The starting design was a 75-residue minibinder against a YfiR family protein from Parazoarcus communis, sitting with its first strand along a target strand and a helix on either side. All structures and binding effects here came from computation, and none were measured.

Target sequence: MPSCRHLLVSFSLLILPALVQGQWHGDERLARNPLAAGATVMGIAGYTRWPEAPLPLRMCVIGDGDLAESVRLHANRVQSETPLTLRELDPARPDIADCDLVYFGNMSAETVEALLRQLAGKPVLTLGEGAEFCSDGGMFCLDVVDGEIRFSANLDAISRSTLRVNPQVLRISRQLRGQGV

Starting binder: MSLKDLLARLRRIGGKPGIYQISAEPPRPGATPEESLERFRRKMRAAAESGSDVISLTIEDDVLDVLEEIAERAA

Co-folded model of the target and the binder:
């Protein structure tokens, strides 16, 4: 009768891996949460007011990287329930004229700076990766610290814009982490 | 209050012109809001003395609450 005990062990293992893969590791939060950067970007947008409310919100993504992919994945996931459009921009021929929000992924700093100059004074929320994005005049710069999405607000860029942003935005990283647990 | 109003308040208590990059953090355990505000003022002063045009600071949540409260009274 030793064969019956092996079947019981196999059943126990099947219950755990299949149902909790990528989610059982709630403690491996960033690896399990491919949507974290995207959720952060949408959270920031939720605290932002445009001079004319964009319906739908015209979200543009340009450039590469894991955070940019997170933004794409999240936007596609919520698009059926949230009035937004997602448009992919070509870094070689970027057409930013019809964007309310631009997320800048990895690309040449020269191209980022040129695009930020074109957007200056326009009611466009700009987000990107790394402290250099804020130093280049971006409004919000995201980073990964200890496996978690963090960000800084460039108060000068935001203040010079026609956007109004609620200061509660500064607290959303902790709020999003709490929801994931 | 808006982040524009926050920037105006930071400039009044810090006095240095510059580009402010702000993120938030929880207050230190056991600190009073006054102690947190004094810590923040010291951070702003140190950043101003660095000679950089970019002022990158973390702001504790209780300091942010105080600054929002003062901005509301001044409005």
């Amino acid at each position: 009768m030793p064969s019956c005990r092996h079947l019981l062990v196999s059943f126990s293992l099947l219950i755990l891996p299949a149902l909790v893969q990528g989610q059982w590791h709630g403690d491996e939060r960033l690896a399990r949460n491919p949507l974290a950067a995207g959720a952060t970007v949408m959270g920031i947008a939720g605290y932002t007011r445009w001079p004319e409310a964009p319906l739908p919100l015209r979200m543009c993504v340009i450039g590469d990287g894991d955070l940019a992919e997170s933004v794409r994945l999240h936007a596609n996931r919520v698009q059926s329930e949230t009035p937004l459009t997602l448009r992919e921009l070509d870094p070689a021929r970027p057409d930013i004229a019809d964007c309310d929000l631009v997320y800048f992924g990895n690309m040449s700093a020269e191209t980022v700076e040129a695009l930020l100059r074109q957007l200056a004074g326009k009611p466009v929320l700009t987000l990107g990766e790394g402290a250099e994005f804020c130093s280049d005049g971006g409004m919000f710069c995201l980073d990964v610290v200890d496996g978690e999405i963090r960000f800084s607000a460039n108060l000068d860029a935001i203040s010079r814009s026609t956007l109004r942003v609620n200061p509660q935005v500064l607290r959303i990283s902790r709020q999003l982490r709490g929801q994931g647990v | 209050m808006s982040l524009k109003d926050l920037l105006a308040r930071l400039r009044r208590i810090g006095g240095k012109p510059g580009i402010y990059q702000i993120s938030a953090e929880p207050p230190r355990p056991g600190a009073t809001p006054e102690e947190s505000l004094e810590r923040f003022r010291r951070k702003m002063r140190a950043a101003a003395e660095s000679g950089s045009d970019v002022i990158s600071l973390t702001i504790e949540d209780d300091v942010l609450d105080v600054l929002e409260e003062i901005a509301e009274r001044a409005a």

The binder's Tyr20 and Ile22 made backbone hydrogen bonds with the target's Leu155 and Ala153, while its Gln21 lay against the target's Cys134 and hydrogen-bonded to Ser135. On binder helix 1, Leu3, Leu6 and Leu7 gathered around the target's Leu155, and Arg11 formed a salt bridge with the target's Asp156. Binder helix 3 faced the target's Gln168, Leu170, Arg171 and Arg174. Each variant below was built on, and compared with, the best design up to that point, which I'll call the baseline.

D65Q + E68D, checked in silico, looked like a binder downgrade. On helix 3, Asp65 had formed a salt bridge with the target's Arg171, which neutral Gln65 only grazed. Glu68 had hydrogen-bonded to the target's Gln168, and the shorter Asp68 found no steady partner. Lost charge, lost reach or both could have been responsible.

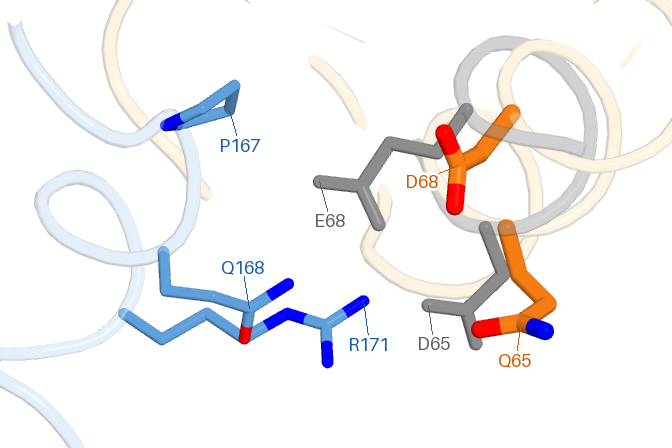
D65Q + E68D near the target's Pro167, Gln168 and Arg171, with old side chains in gray, new ones in orange and target residues in blue. Throughout, dashed lines are the polar contacts of just the one model drawn; the description keeps to bonds found in a majority of the models.

For the L6G + Y20A variant, we'd expect binding far weaker than the baseline's. Leu6 on helix 1 and Tyr20 on strand 1 had both rested against the target's Leu155, and without them the binder could not be placed reliably. Alanine can still make backbone hydrogen bonds, so the likelier problems were lost hydrophobic bulk and a glycine loosening the helix.

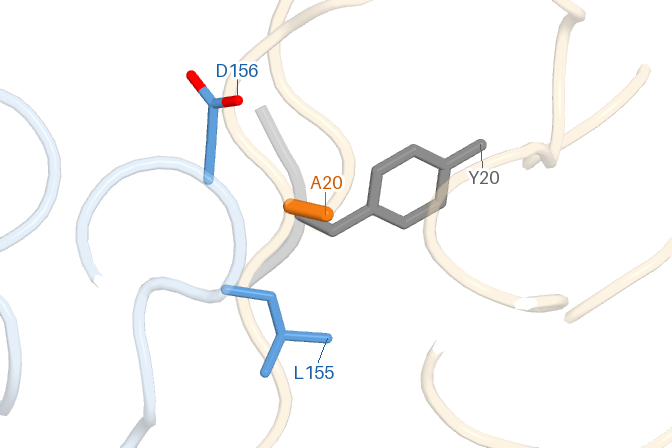
Y20A beside the target's Leu155 and Asp156.

Following I19Y, the binder was predicted to bind about as strongly as before. Tyrosine leaned on the target's Asp156 just as isoleucine had, so the larger ring apparently fitted at this strand position without offering much. Near the binder's N-terminus, Met1 lost touch with the target's Pro167, and Leu3 lost a backbone hydrogen bond to Val165. The starting design remained the baseline.

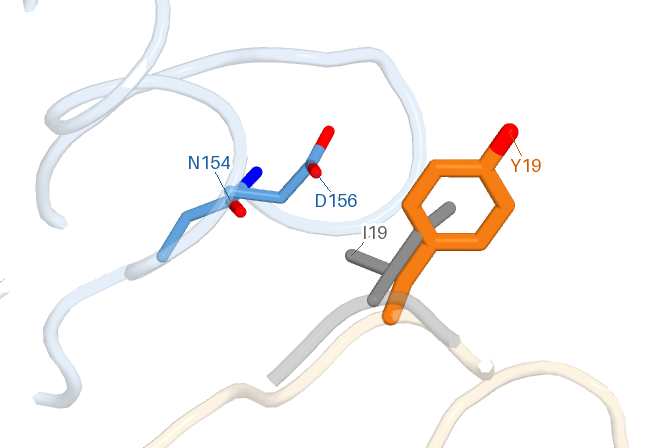
I19Y next to the target's Asn154 and Asp156.

With Q21E + E68N in place, the modelled binder held the target more loosely. Glu21 still lay against the target's Cys134 but lacked glutamine's hydrogen bond to Ser135. Asn68, like aspartate earlier, lost the bond to the target's Gln168. Each substitution removed a polar contact, and this variant could not separate their costs.

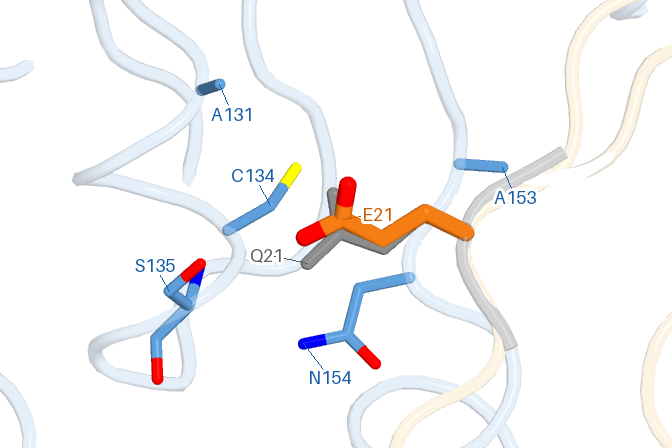
Q21E among the target's Cys134, Ser135, Ala153 and Asn154.

K4E + I19D was computed to be favorable for binding and became the new baseline. Glu4 on helix 1 touched the target's Ser159 as lysine had. Asp19 stayed against the target's Asp156, an awkward meeting of like charges, but gained a salt bridge with Arg160. That bridge may have outweighed the repulsion, though the charge reversal at binder position 4 could also have helped. The gain came despite losing the same N-terminal contacts as I19Y, along with Tyr20's side-chain contact with the target's Leu155.

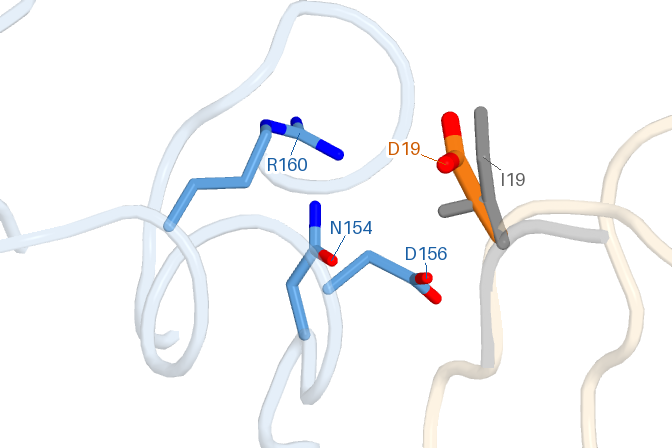
I19D with the target's Asn154, Asp156 and Arg160.

The in silico check of D61T suggested a binder upgrade, and it was carried forward. Asp61 on helix 3 had formed a salt bridge with the target's Arg174, whereas threonine merely brushed Arg171. Those contacts don't explain the improvement. Exposed salt bridges often contribute little, because both charges are already well solvated, and this one was evidently dispensable.

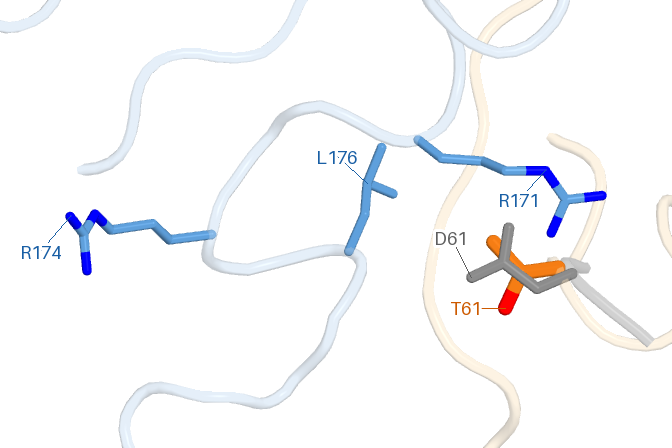
D61T near the target's Arg171, Arg174 and Leu176.

For L6K + I22L, expected binding fell far below the baseline's, and no dependable bound arrangement emerged. Leu6 and Ile22 had both pressed against the target's Leu155, with Ile22 also pairing with the backbone of Ala153. Lysine brought a charge into a greasy cluster, while leucine gave up the beta-branching that suits a strand. Either could have upset the fit.

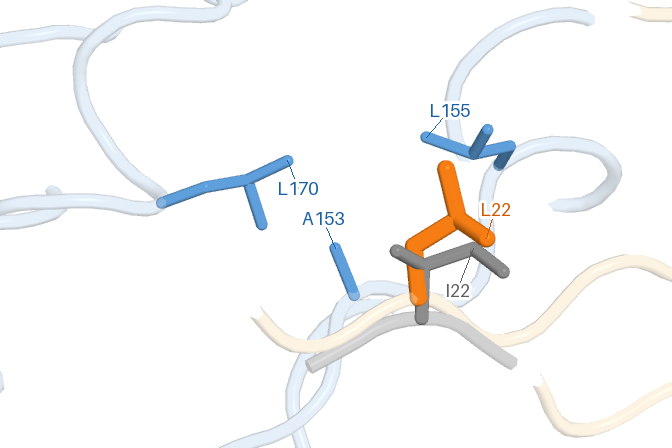
I22L with the target's Ala153, Leu155 and Leu170.

After G18A + D65V, predicted binding was much weaker. Ala18, in the loop before strand 1, skimmed the target's Asp156 as glycine had. Val65 lost the salt bridge to the target's Arg171, and Tyr20's renewed contact with Leu155 did not make up the difference. Both variants that removed Asp65 had now fared worse, which suggested its charge mattered. However, valine is also a poor helix former, and alanine may have strained a loop that needed glycine.

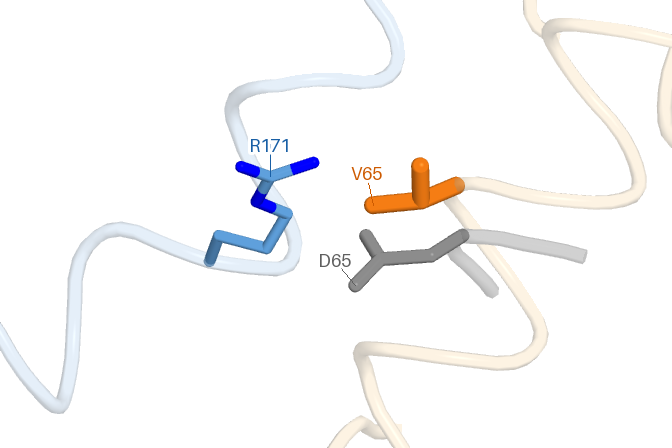
D65V facing the target's Arg171.

Once Q21D + S23T went in, the binder was modelled as binding far more loosely, with no trustworthy placement on the target. Gln21 had reached the target's Cys134 and Ser135, and Ser23 had sat against Ser152. Aspartate is shorter than glutamine and charged, while threonine adds a methyl group close to the paired strands. Both were plausible ways to disturb the center of the interface.

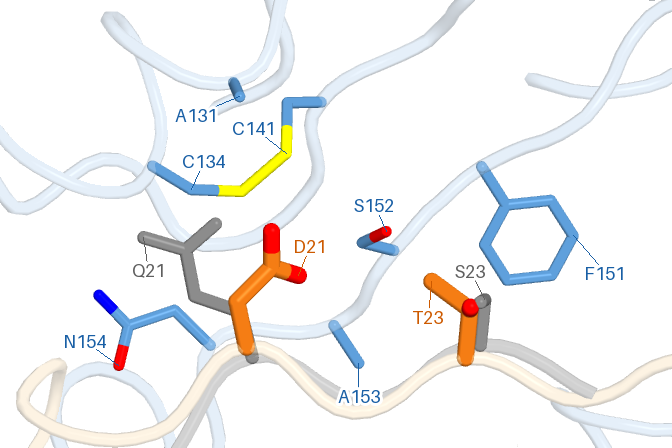
Q21D + S23T laid onto the earlier design's pose, near the target's Cys134, Phe151, Ser152 and Ala153.

Q21E + A24R was predicted to be strongly unfavorable for binding, and again the binding mode was unresolved. Besides putting an acid in place of Gln21, it replaced Ala24, which had touched the target's Leu170. An arginine there would face a hydrophobic residue with the target's positive Arg171 nearby. That seemed a poor match, but it could not be judged apart from Q21E.

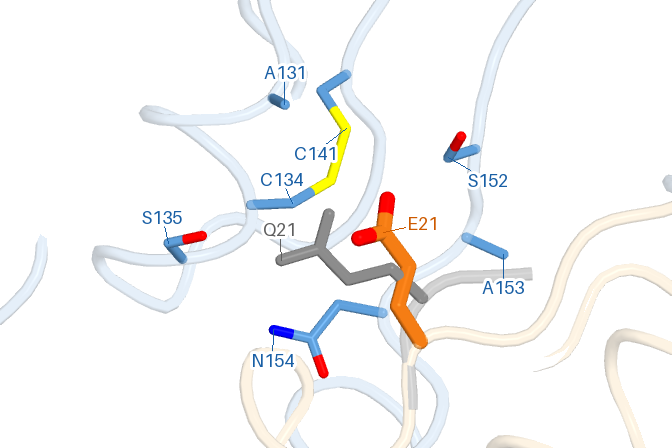
Q21E laid onto the earlier design's pose, among the target's Cys134, Ser135 and Ala153.

Checked in silico, L10R looked like a major downgrade, leaving no convincing model of the complex. Leu10 on helix 1 had made only glancing contact with the target's Leu155, so losing that contact alone hardly explained the drop. More likely, a long charged side chain disrupted the neighboring leucine cluster or the binder's own core.

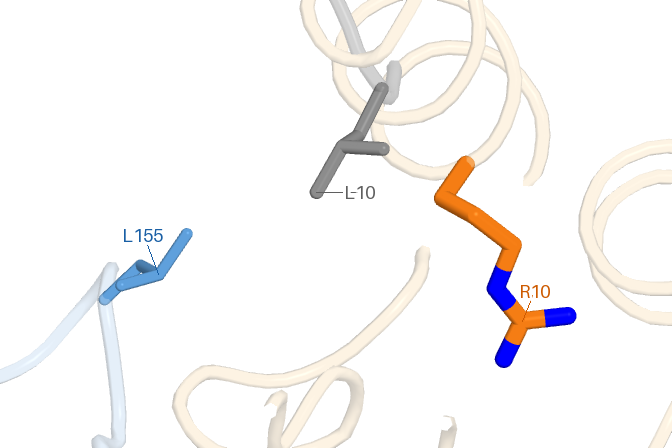
L10R laid onto the earlier design's pose, beside the target's Leu155.

For the E4Y + R11I variant, we'd expect much weaker binding than the baseline's. Glu4 had touched the target's Ser159, and Arg11 had paired with Asp156, but with both replaced the binder had no well-defined position. Isoleucine cannot form that salt bridge, and removing Arg11 may also have left the repulsion between the binder's Asp19 and the target's Asp156 unbalanced. The bulky tyrosine could have contributed too.

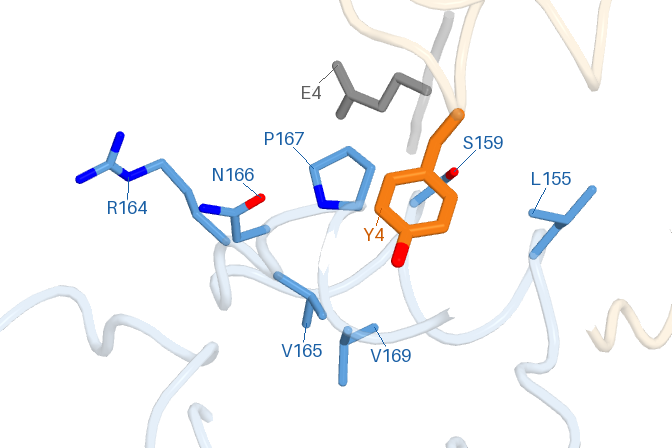
E4Y near the target's Ser159, Arg164, Val165 and Pro167.

Following G14A + A24L, the binder was predicted to bind more strongly, and this became the baseline. Where Ala24 had reached only the target's Leu170, leucine also met Arg171 and Leu176, plausibly filling a hydrophobic space at the end of strand 1. Position 14 had no steady target contact either way, but alanine may have stabilized helix 1, so the credit could be shared.

The surrounding contacts rearranged as well. The binder's Leu3 picked up the target's Leu170, and its Leu64 moved from Leu170 to Arg171. Its Glu4 and Glu68 lost their respective contacts with the target's Ser159 and Gln168.

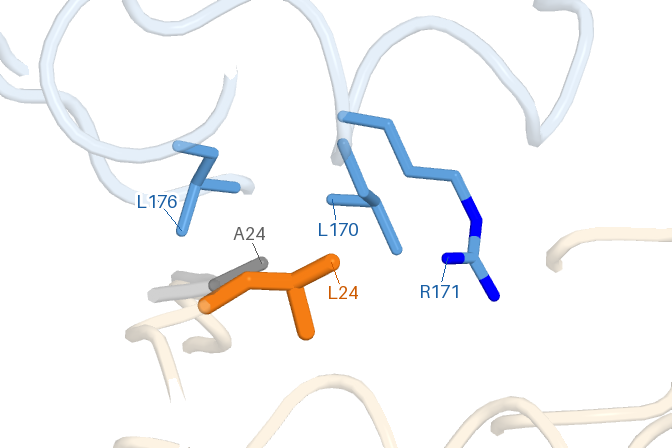
A24L with the target's Leu170, Arg171 and Leu176.

With Q21E adopted on its own, the modelled binder held the target far more loosely. Glu21 kept the contact with the target's Cys134 but lost the hydrogen bond to Ser135. The binder also shifted, and its Leu3 came away from the target's Leu170. Glutamate has nearly glutamine's shape, so this pointed to chemistry: it carries a charge that is costly to bury and lacks the amide's hydrogen bond donor. It also made Q21E a reasonable suspect in the earlier pairs that contained it.

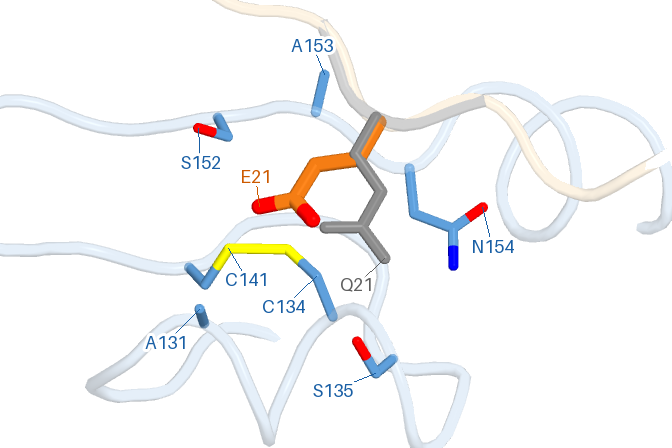
Q21E near the target's Cys134, Ser135 and Ala153, with the old binder laid onto the new pose.

I22L + P26A came out as strongly unfavorable for predicted binding, with no reliable docked structure. Pro26 had only lightly touched the target's Gln175 and Leu176, though its rigidity may have shaped the loop after strand 1. Ile22 had been central, bonding to the target's Ala153 and contacting Leu155. Both variants containing I22L fared very poorly, which hinted that isoleucine's shape mattered, but that substitution was never tested alone.

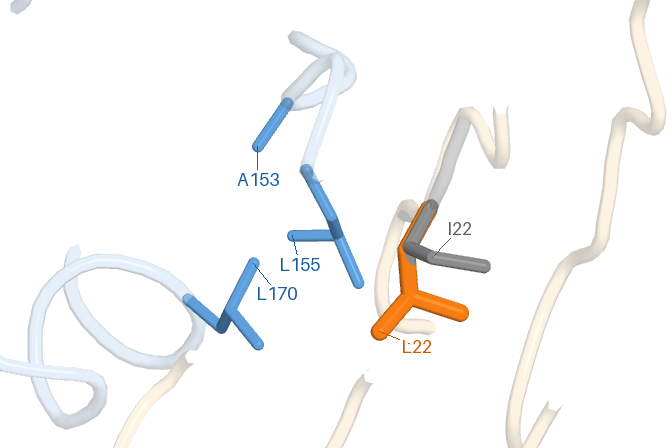
I22L shown against the target's Ala153, Leu155 and Leu170.

Run through the same in silico check, M44A + L57V looked like a large downgrade. Neither position, on helix 2 and strand 2 respectively, had steady target contact before or after. Elsewhere, the binder's Glu68 regained the target's Gln168 while its Leu3 lost Leu170, which hardly accounted for so big an effect. Shrinking these hydrophobic side chains may have hollowed out the core supporting the binding face.

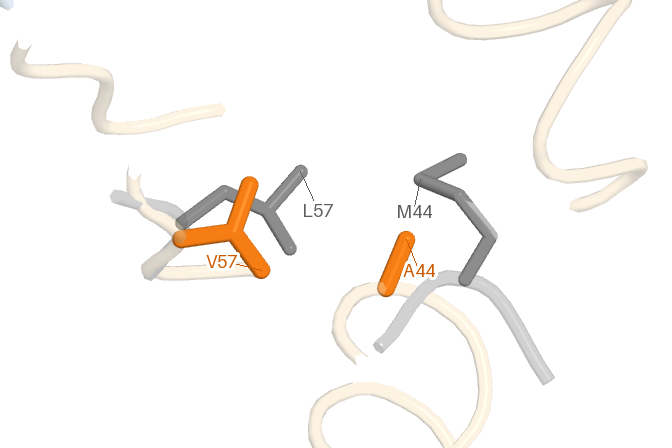
M44A + L57V, with no target residue close enough to be drawn.

For A46E + D62N, we'd expect binding on par with the baseline's. These positions on helices 2 and 3 made no lasting contact with the target in either form. They presumably faced solvent, where such polar substitutions are easily accommodated. The baseline was left unchanged.

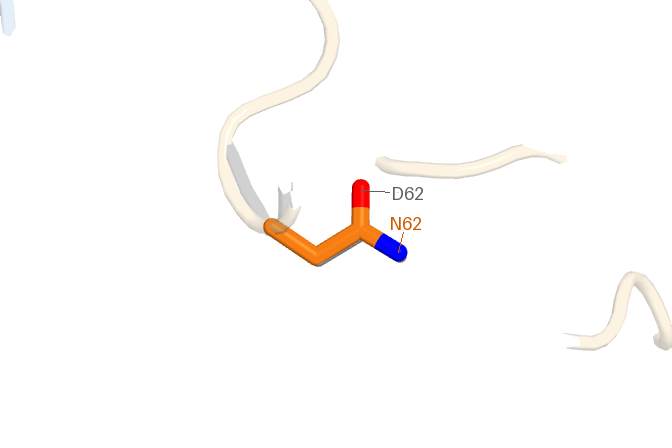
D62N, with no target residue near enough to be drawn.

The best design overall therefore carried K4E + G14A + I19D + A24L + D61T. It was predicted to bind far better than the start, with a confidently modelled interface. In that model, the binder's Thr61 rested against the target's Leu176, and both Asp65 and Glu68 formed salt bridges with the target's Arg171. Asp19's bridge to the target's Arg160 no longer appeared, so I wouldn't treat it as essential.

Final binder: MSLEDLLARLRRIAGKPGDYQISLEPPRPGATPEESLERFRRKMRAAAESGSDVISLTIETDVLDVLEEIAERAA

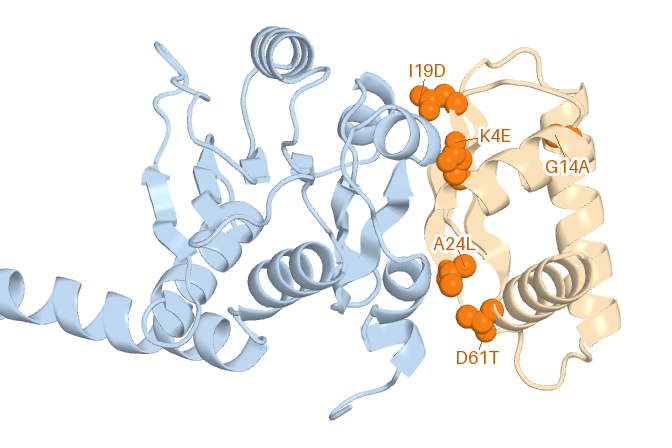
The whole final complex, with the target in pale blue, the binder in pale orange and side chains that differ from the start as orange spheres.

Taken together, the predictions favored a binder strand paired with the target's Ala153 and Leu155 through positions 20 and 22, and a hydrophobic surround for Leu155 from the binder's Leu3, Leu6, Leu7 and Ile22, with Leu10 close by. They favored neutral glutamine at binder position 21, facing the target's Cys134 and Ser135. The best design also placed Leu24 and Thr61 toward the target's Leu176 and paired its Arg11 with the target's Asp156. Acids at binder positions 65 and 68 suited the target's Arg171, although the evidence for these charge pairs came only from combined substitutions.

The clearest things to avoid, according to the predictions, were glutamate at binder position 21 and arginine at position 10. Paired substitutions also argued against shrinking Leu6 and Tyr20, replacing Ile22 with leucine, or trimming Met44 and Leu57 away from the interface. Binder positions 19, 46 and 62 appeared more forgiving.